The target was Elongin-B, with this sequence: IDVFLMIRRHKTTIFMDAKESSTVFELKRIVQGILKWPLVEQQLYKDDQLLDDRKTLGECGFTSQTAWPQAPATVGLGFKADESRDELTTCKS

The starting design was a 91-residue minibinder: HREREERERLIRRLIRLAIEYGRDPSERRIRRKLRLYWRFFRRNPDILRALERGEMYLIFVRLPEEEEDEEGARYFFVLLNADEAEAFLNQ

The site centred on a target strand running from Thr12 to Asp17. The binder's third strand paired with it, with Phe77 and Leu79 making backbone hydrogen bonds to target Phe15 and Thr13. On one side, the binder's second helix covered target Phe4, Met6, Phe15 and the loop around Pro69. On the other, binder side chains met a helical patch formed by target Ile30, Gly33, Ile34 and Leu35. All structures and binding outcomes here were computed, not measured. Each variant was made from the working design, meaning the best one up to that point.

## Variant 1: E20R + F76A

Under E20R + F76A, the predicted interface became neither clearly stronger nor weaker, so the swaps were not kept. Binder Phe76, on the third strand, had rested against target Met16, Ile30 and Ile34, whereas alanine only grazed that area. Binder position 20 made no lasting contact either way. The contacts do not explain why losing the ring cost so little.

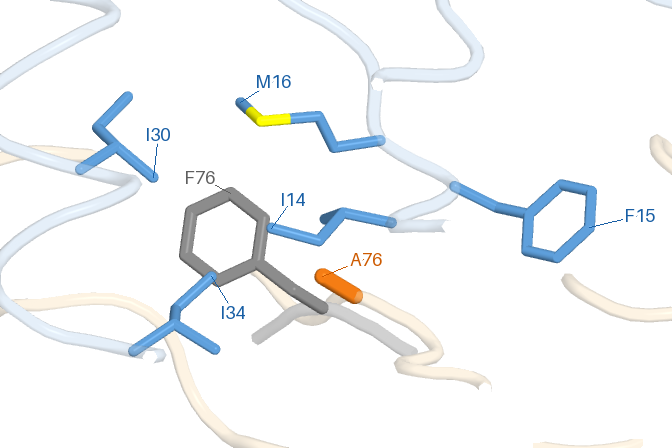
F76A beside target Ile14, Phe15, Met16, Ile30 and Ile34, with the old side chain gray, the new one orange and target residues blue. Only one of the repeated predictions is pictured each time, with dashes for its possible hydrogen bonds; only those that persist from model to model count as bonds in the text.

## Variant 2: F88N

The F88N variant was predicted to bind less strongly than the working design. Phe88, in the binder's fourth helix, had covered target Ile34 and Leu35, but asparagine just brushed Leu35. A small polar amide was probably a poor substitute for a ring against these aliphatic side chains.

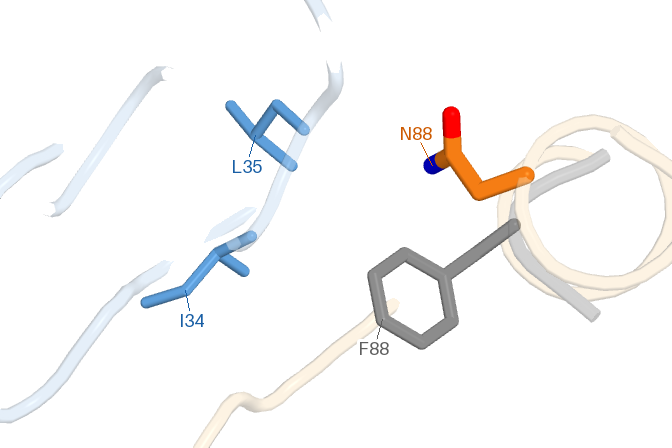
F88N with target Ile34 and Leu35.

## Variant 3: R39S + F77S

R39S + F77S was a predicted loss for binding. In the binder's second helix, Ser39 hardly reached target Gln70, where arginine had packed. Binder Ser77 retained the backbone hydrogen bond and contact with target Phe15, though serine offers much less nonpolar surface than phenylalanine. Either shortened side chain could have been responsible.

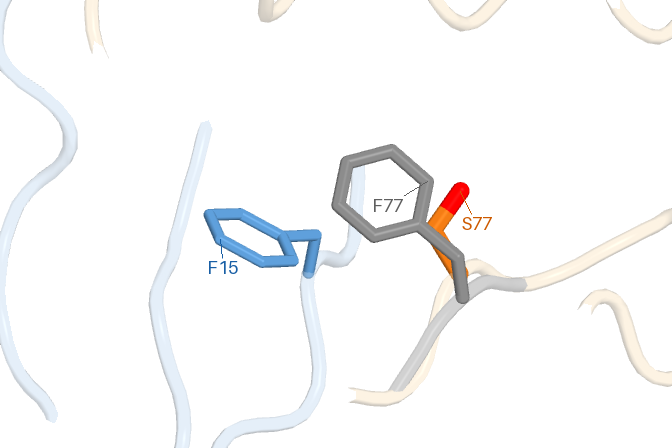
F77S with target Phe15.

## Variant 4: V78L + L79A + Q91W

With V78L + L79A + Q91W, the modelled interface became weaker. On the binder's third strand, Leu78 added target Ile34 to valine's contact with Ile14, while Ala79 kept its backbone bond but no longer reached target Phe15. At the binder's C-terminus, tryptophan lost glutamine's glancing contacts. Uncovering target Phe15 was a plausible cause, though it was not tested separately.

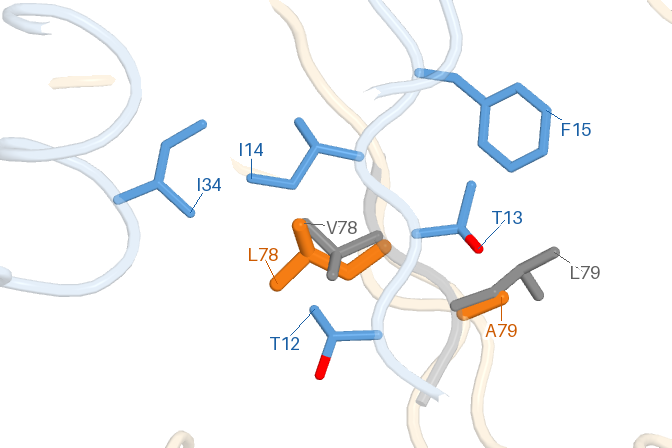
L79A and V78L along target Thr12 to Phe15, with Ile34.

## Variant 5: L79E

The L79E variant was expected to bind far less strongly than the working design. Binder Leu79 had both hydrogen-bonded to the backbone of target Thr13 and leaned on Phe15. With glutamate, the complex could not be modelled reliably, so its new contacts were unknown. The likely problem was the cost of burying a charge beside a nonpolar ring.

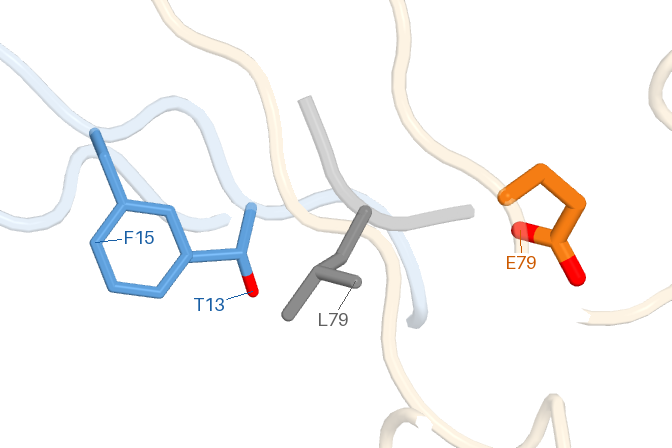
L79E laid onto the earlier design's pose, with target Thr13 and Phe15.

## Variant 6: L79V + Q91Y

L79V + Q91Y was a computed loss for binding. Binder Val79 preserved the backbone bond and contact with target Phe15, and Tyr91 settled against target Lys36, which glutamine had only skimmed. The contacts therefore gave no clear explanation. Valine may have filled the space less well than leucine, but the tyrosine could also have contributed.

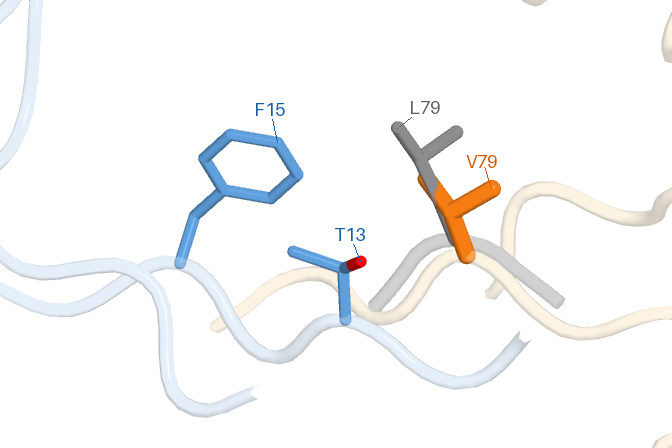
L79V with target Thr13 and Phe15.

## Variant 7: Y37M

Under Y37M, the predicted interface weakened. Tyr37, in the binder's second helix, had spanned target Phe4, Phe15 and Pro69, while methionine held only Phe15. Since both side chains can pack against nonpolar surfaces, this lone swap suggested that the breadth of an aromatic ring mattered here.

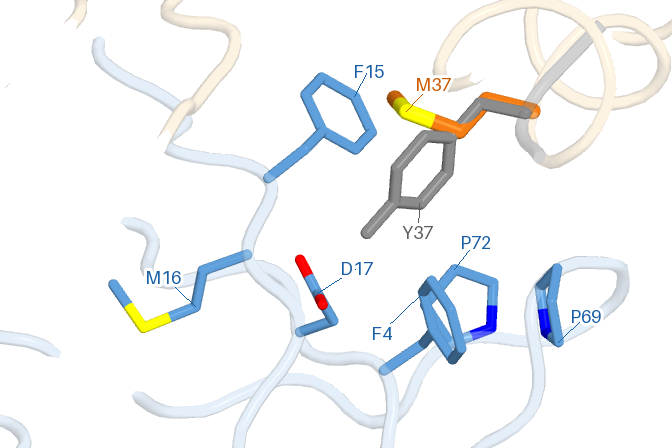
Y37M among target Phe4, Phe15, Met16, Asp17, Pro69 and Pro72.

## Variant 8: R74E + F77Y

The R74E + F77Y variant was modelled as binding much less strongly than the working design. Binder Arg74, in a loop, had lightly touched target Asp17 and Ile30, and glutamate made no stable contact. Binder Tyr77 kept phenylalanine's interactions with target Phe15, while binder Phe88 lost target Leu35. Repulsion near the target's aspartate or an awkwardly buried hydroxyl might have hurt, but the contacts did not explain so large a drop.

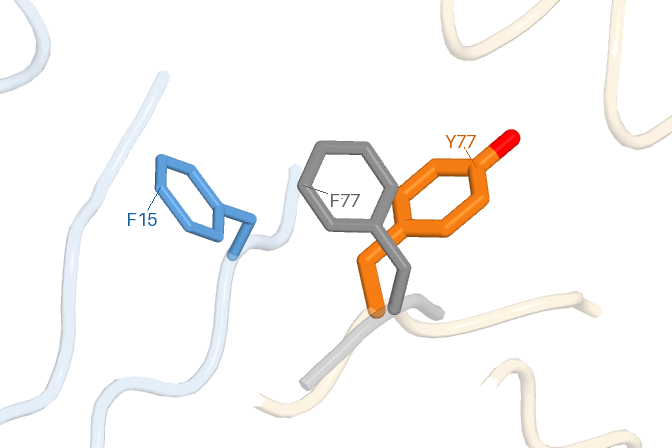
F77Y with target Phe15.

## Variant 9: F40L + E84Y

F40L + E84Y was roughly binding-neutral in the prediction and was not carried forward. In the binder's second helix, Leu40 stayed on target Phe15 and traded Met6 for Gln70 and Pro72. In the fourth helix, Tyr84 stayed against target Lys11 but lost glutamate's hydrogen bonds to Thr12, while binder Asn81 gained a backbone bond to target Lys11. The gains and losses may have cancelled.

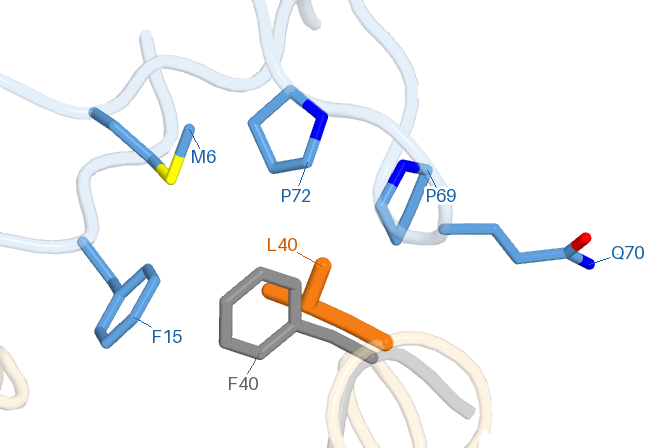
F40L among target Met6, Phe15, Pro69, Gln70 and Pro72.

## Variant 10: R39V + R43P + F88S

With R39V + R43P + F88S, the computed interface became far weaker. No dependable binding arrangement emerged. Binder Arg39 had lain against target Gln70, with Arg43 at the fringe of the same loop, and binder Phe88 had covered target Ile34 and Leu35. Proline may have distorted the second helix, and serine probably gave up the same packing that F88N had.

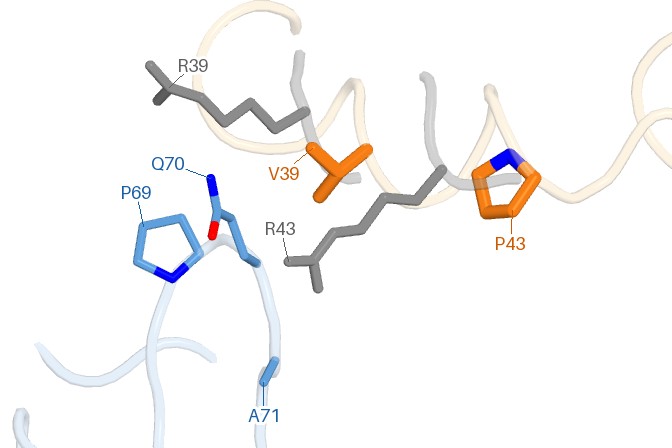
R39V and R43P with target Pro69, Gln70 and Ala71.

## Variant 11: L36E

The L36E variant was predicted to bind more weakly than the working design. Leu36, in the binder's second helix, had made only marginal contact with target Phe4 and Pro69. Glutamate placed a negative charge close to target Asp17, so repulsion seemed a likelier cause than lost packing.

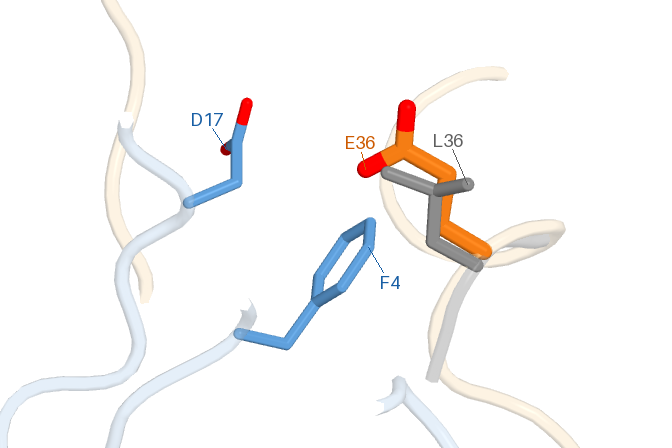
L36E with target Phe4 and Asp17.

## Variant 12: N81P

N81P was a predicted gain for binding and entered the working design. At the end of the binder's third strand, proline sat against target Lys11 just as asparagine had, and binder Glu84 lost its packing on that lysine. No new contact accounted for the gain. Proline restricts the backbone, so it may have held the strand's end in a suitable shape.

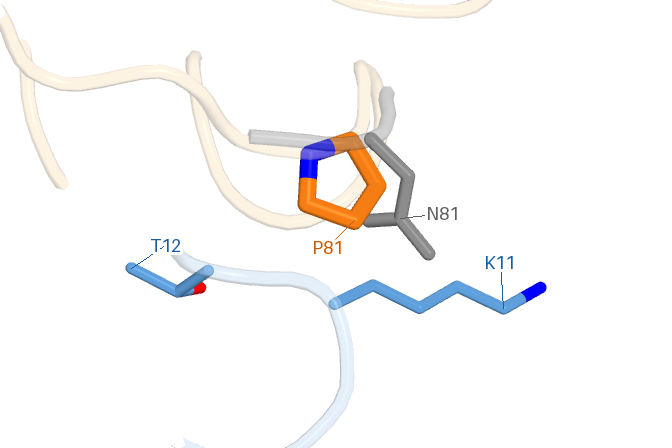
N81P with target Lys11 and Thr12.

## Variant 13: Y37W + F40K + V78A

Under Y37W + F40K + V78A, the modelled interface became much weaker. Binder Trp37 kept target Phe4 and Phe15 and exchanged Pro69 for Met16 and Pro72. Binder Phe40 had been touching target Met6, Phe15 and Pro72, but lysine retained only Met6. Binder position 78 made only faint contact before and after. A charge in the nonpolar cluster was a likely cause, although alanine, a poorer strand former than valine, may have added to it.

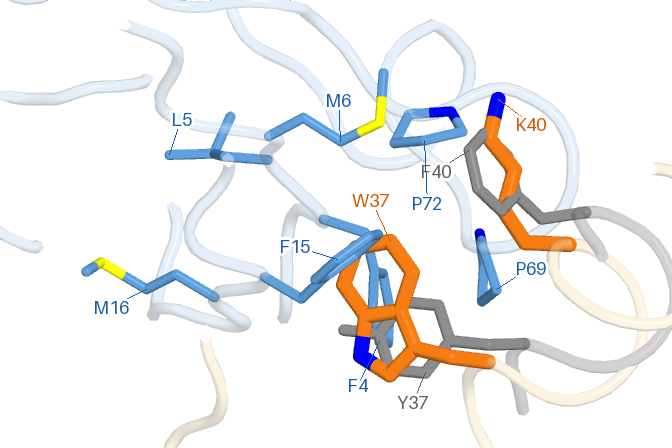
Y37W and F40K among target Phe4, Met6, Phe15, Met16, Pro69 and Pro72.

## Variant 14: I30L + Y37W

The I30L + Y37W variant was predicted to bind more strongly than the working design, and both swaps joined N81P. Binder Trp37 again covered target Phe4, Phe15, Met16 and Pro72, giving up tyrosine's contact with Pro69. Binder position 30, in the same helix, had no persistent target contact with either residue. The larger ring was the more obvious explanation, though it was never tried alone. This result also pointed toward F40K or V78A as the trouble in the previous variant.

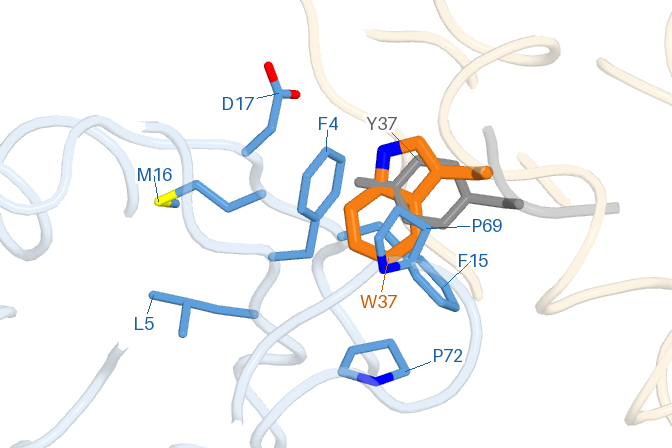
Y37W among target Phe4, Phe15, Met16, Asp17, Pro69 and Pro72.

## Variant 15: F77L

F77L was computed to be about binding-neutral, so phenylalanine stayed. Binder Leu77 maintained both the backbone bond and the packing with target Phe15. Nearby, binder Phe41 reached that ring too, and Trp37 gained a hydrogen bond to target Asp17. Nonpolar bulk apparently sufficed at this strand position, even without an aromatic ring.

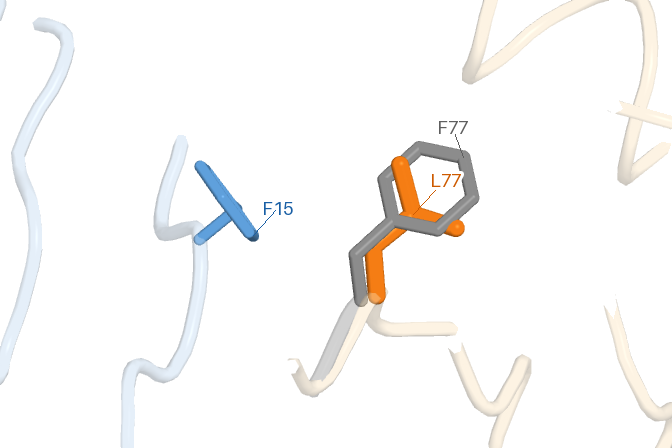
F77L with target Phe15.

## Variant 16: V61Y + V78H

With V61Y + V78H, the predicted interface weakened sharply. Both valines, on the binder's second and third strands, had only skimmed the target in the working design. Tyr61 now pressed on target Ile34, and His78 on target Thr12, Ile14 and Ile34. These added contacts did not explain the drop. Crowding or partial burial of the polar histidine may have outweighed them.

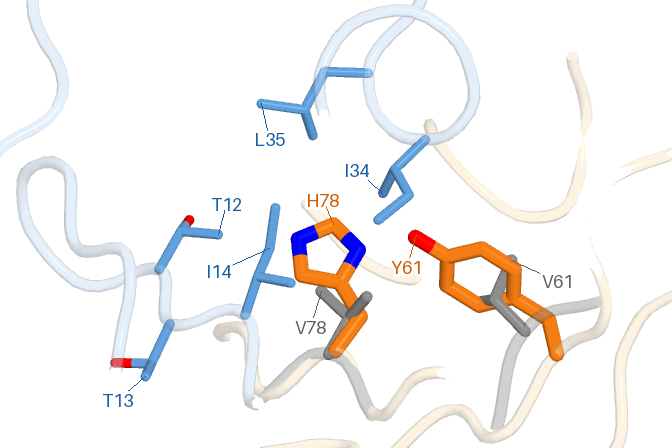
V78H and V61Y with target Thr12, Thr13, Ile14, Ile34 and Leu35.

## Variant 17: M56L + L63R

The M56L + L63R variant was expected to bind far more weakly than the working design. Leu63, in a binder loop, had nestled against target Ile30, Gly33 and Ile34, whereas arginine kept only Ile30. On the binder's second strand, M56L removed a faint contact with target Lys11. Putting a charged residue on the nonpolar helical patch was the likelier problem, though the swaps were not separated.

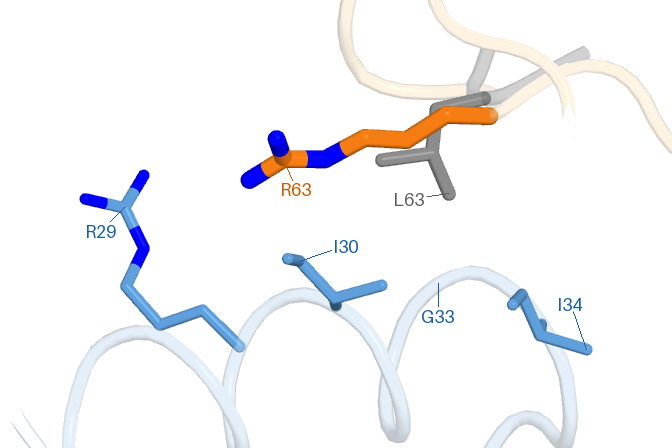
L63R with target Arg29, Ile30, Gly33 and Ile34.

## Variant 18: E84K

E84K was essentially binding-neutral in the model and was not adopted. Binder Glu84 had hydrogen-bonded to target Thr12, which lysine scarcely reached. Together with the earlier variant containing E84Y, this suggested that neither that bond nor the negative charge contributed much.

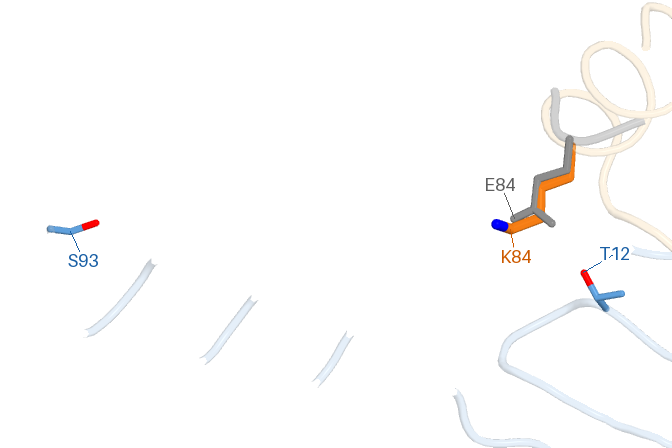
E84K with target Thr12 and Ser93.

## Variant 19: E20P + R29M + N44Q

Under E20P + R29M + N44Q, the predicted interface became stronger, and all three swaps were kept. They lay in the binder's first strand, second helix and a loop, respectively, and none was in sustained contact with the target before or after. Elsewhere, binder Phe41 gained packing against target Phe15. An indirect effect on the binder's shape was possible, but no single swap could be credited.

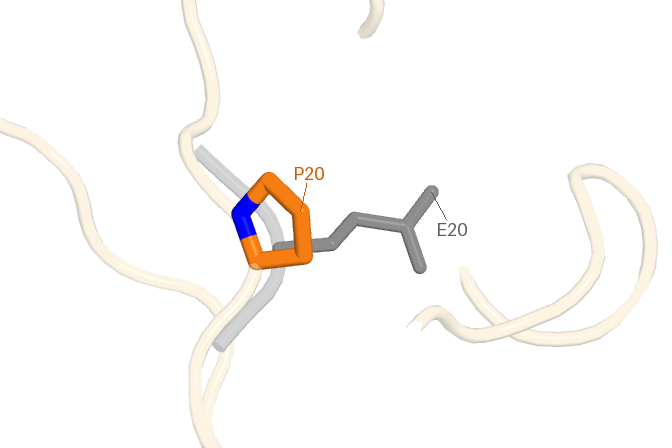
E20P, with no target residue close enough to be drawn.

## The resulting design

The best design overall carried E20P + R29M + I30L + Y37W + N44Q + N81P. Its interface was modelled with confidence, and its predicted binding was far better than that of the starting design.

Its sequence was: HREREERERLIRRLIRLAIPYGRDPSERMLRRKLRLWWRFFRRQPDILRALERGEMYLIFVRLPEEEEDEEGARYFFVLLPADEAEAFLNQ

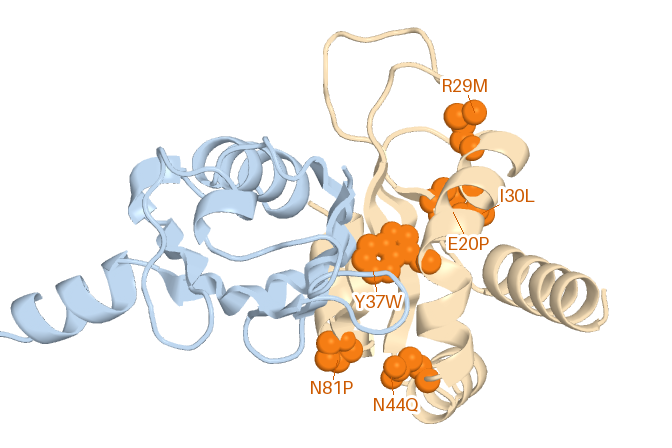
The whole final complex, with the target pale blue, the binder pale orange and side chains that differ from the start shown as orange spheres.

The predictions favored a binder that paired a strand with target Thr13 and Phe15 and surrounded the Phe15 ring with nonpolar side chains. On that binder strand, position 79 did best as leucine, and position 77 accepted phenylalanine or leucine. Proline was favored at position 81, at the strand's end. The second helix completed the cluster with a broad aromatic at position 37, tryptophan in the best design, and nonpolar residues at 40 and 41.

On the target's helical patch around Ile34, the predictions favored keeping binder Phe88 and probably Leu63, while variants that changed binder position 76 or 84 fared about the same. Around these nonpolar areas, the best design placed Lys33 and Arg74 in salt bridges with target Asp17 and Glu26, and Arg39 against target Gln70, although their separate contributions were not established.

The clearest things to avoid, according to the single-swap predictions, were an acid at binder position 79, an acid at position 36 near target Asp17, and replacing the rings at binder positions 37 and 88 with slimmer or small polar side chains. Combined swaps also argued, less directly, against charges at binder positions 40 and 63, bulky rings at 61 and 78 together, polar groups at 77, and proline in the second helix.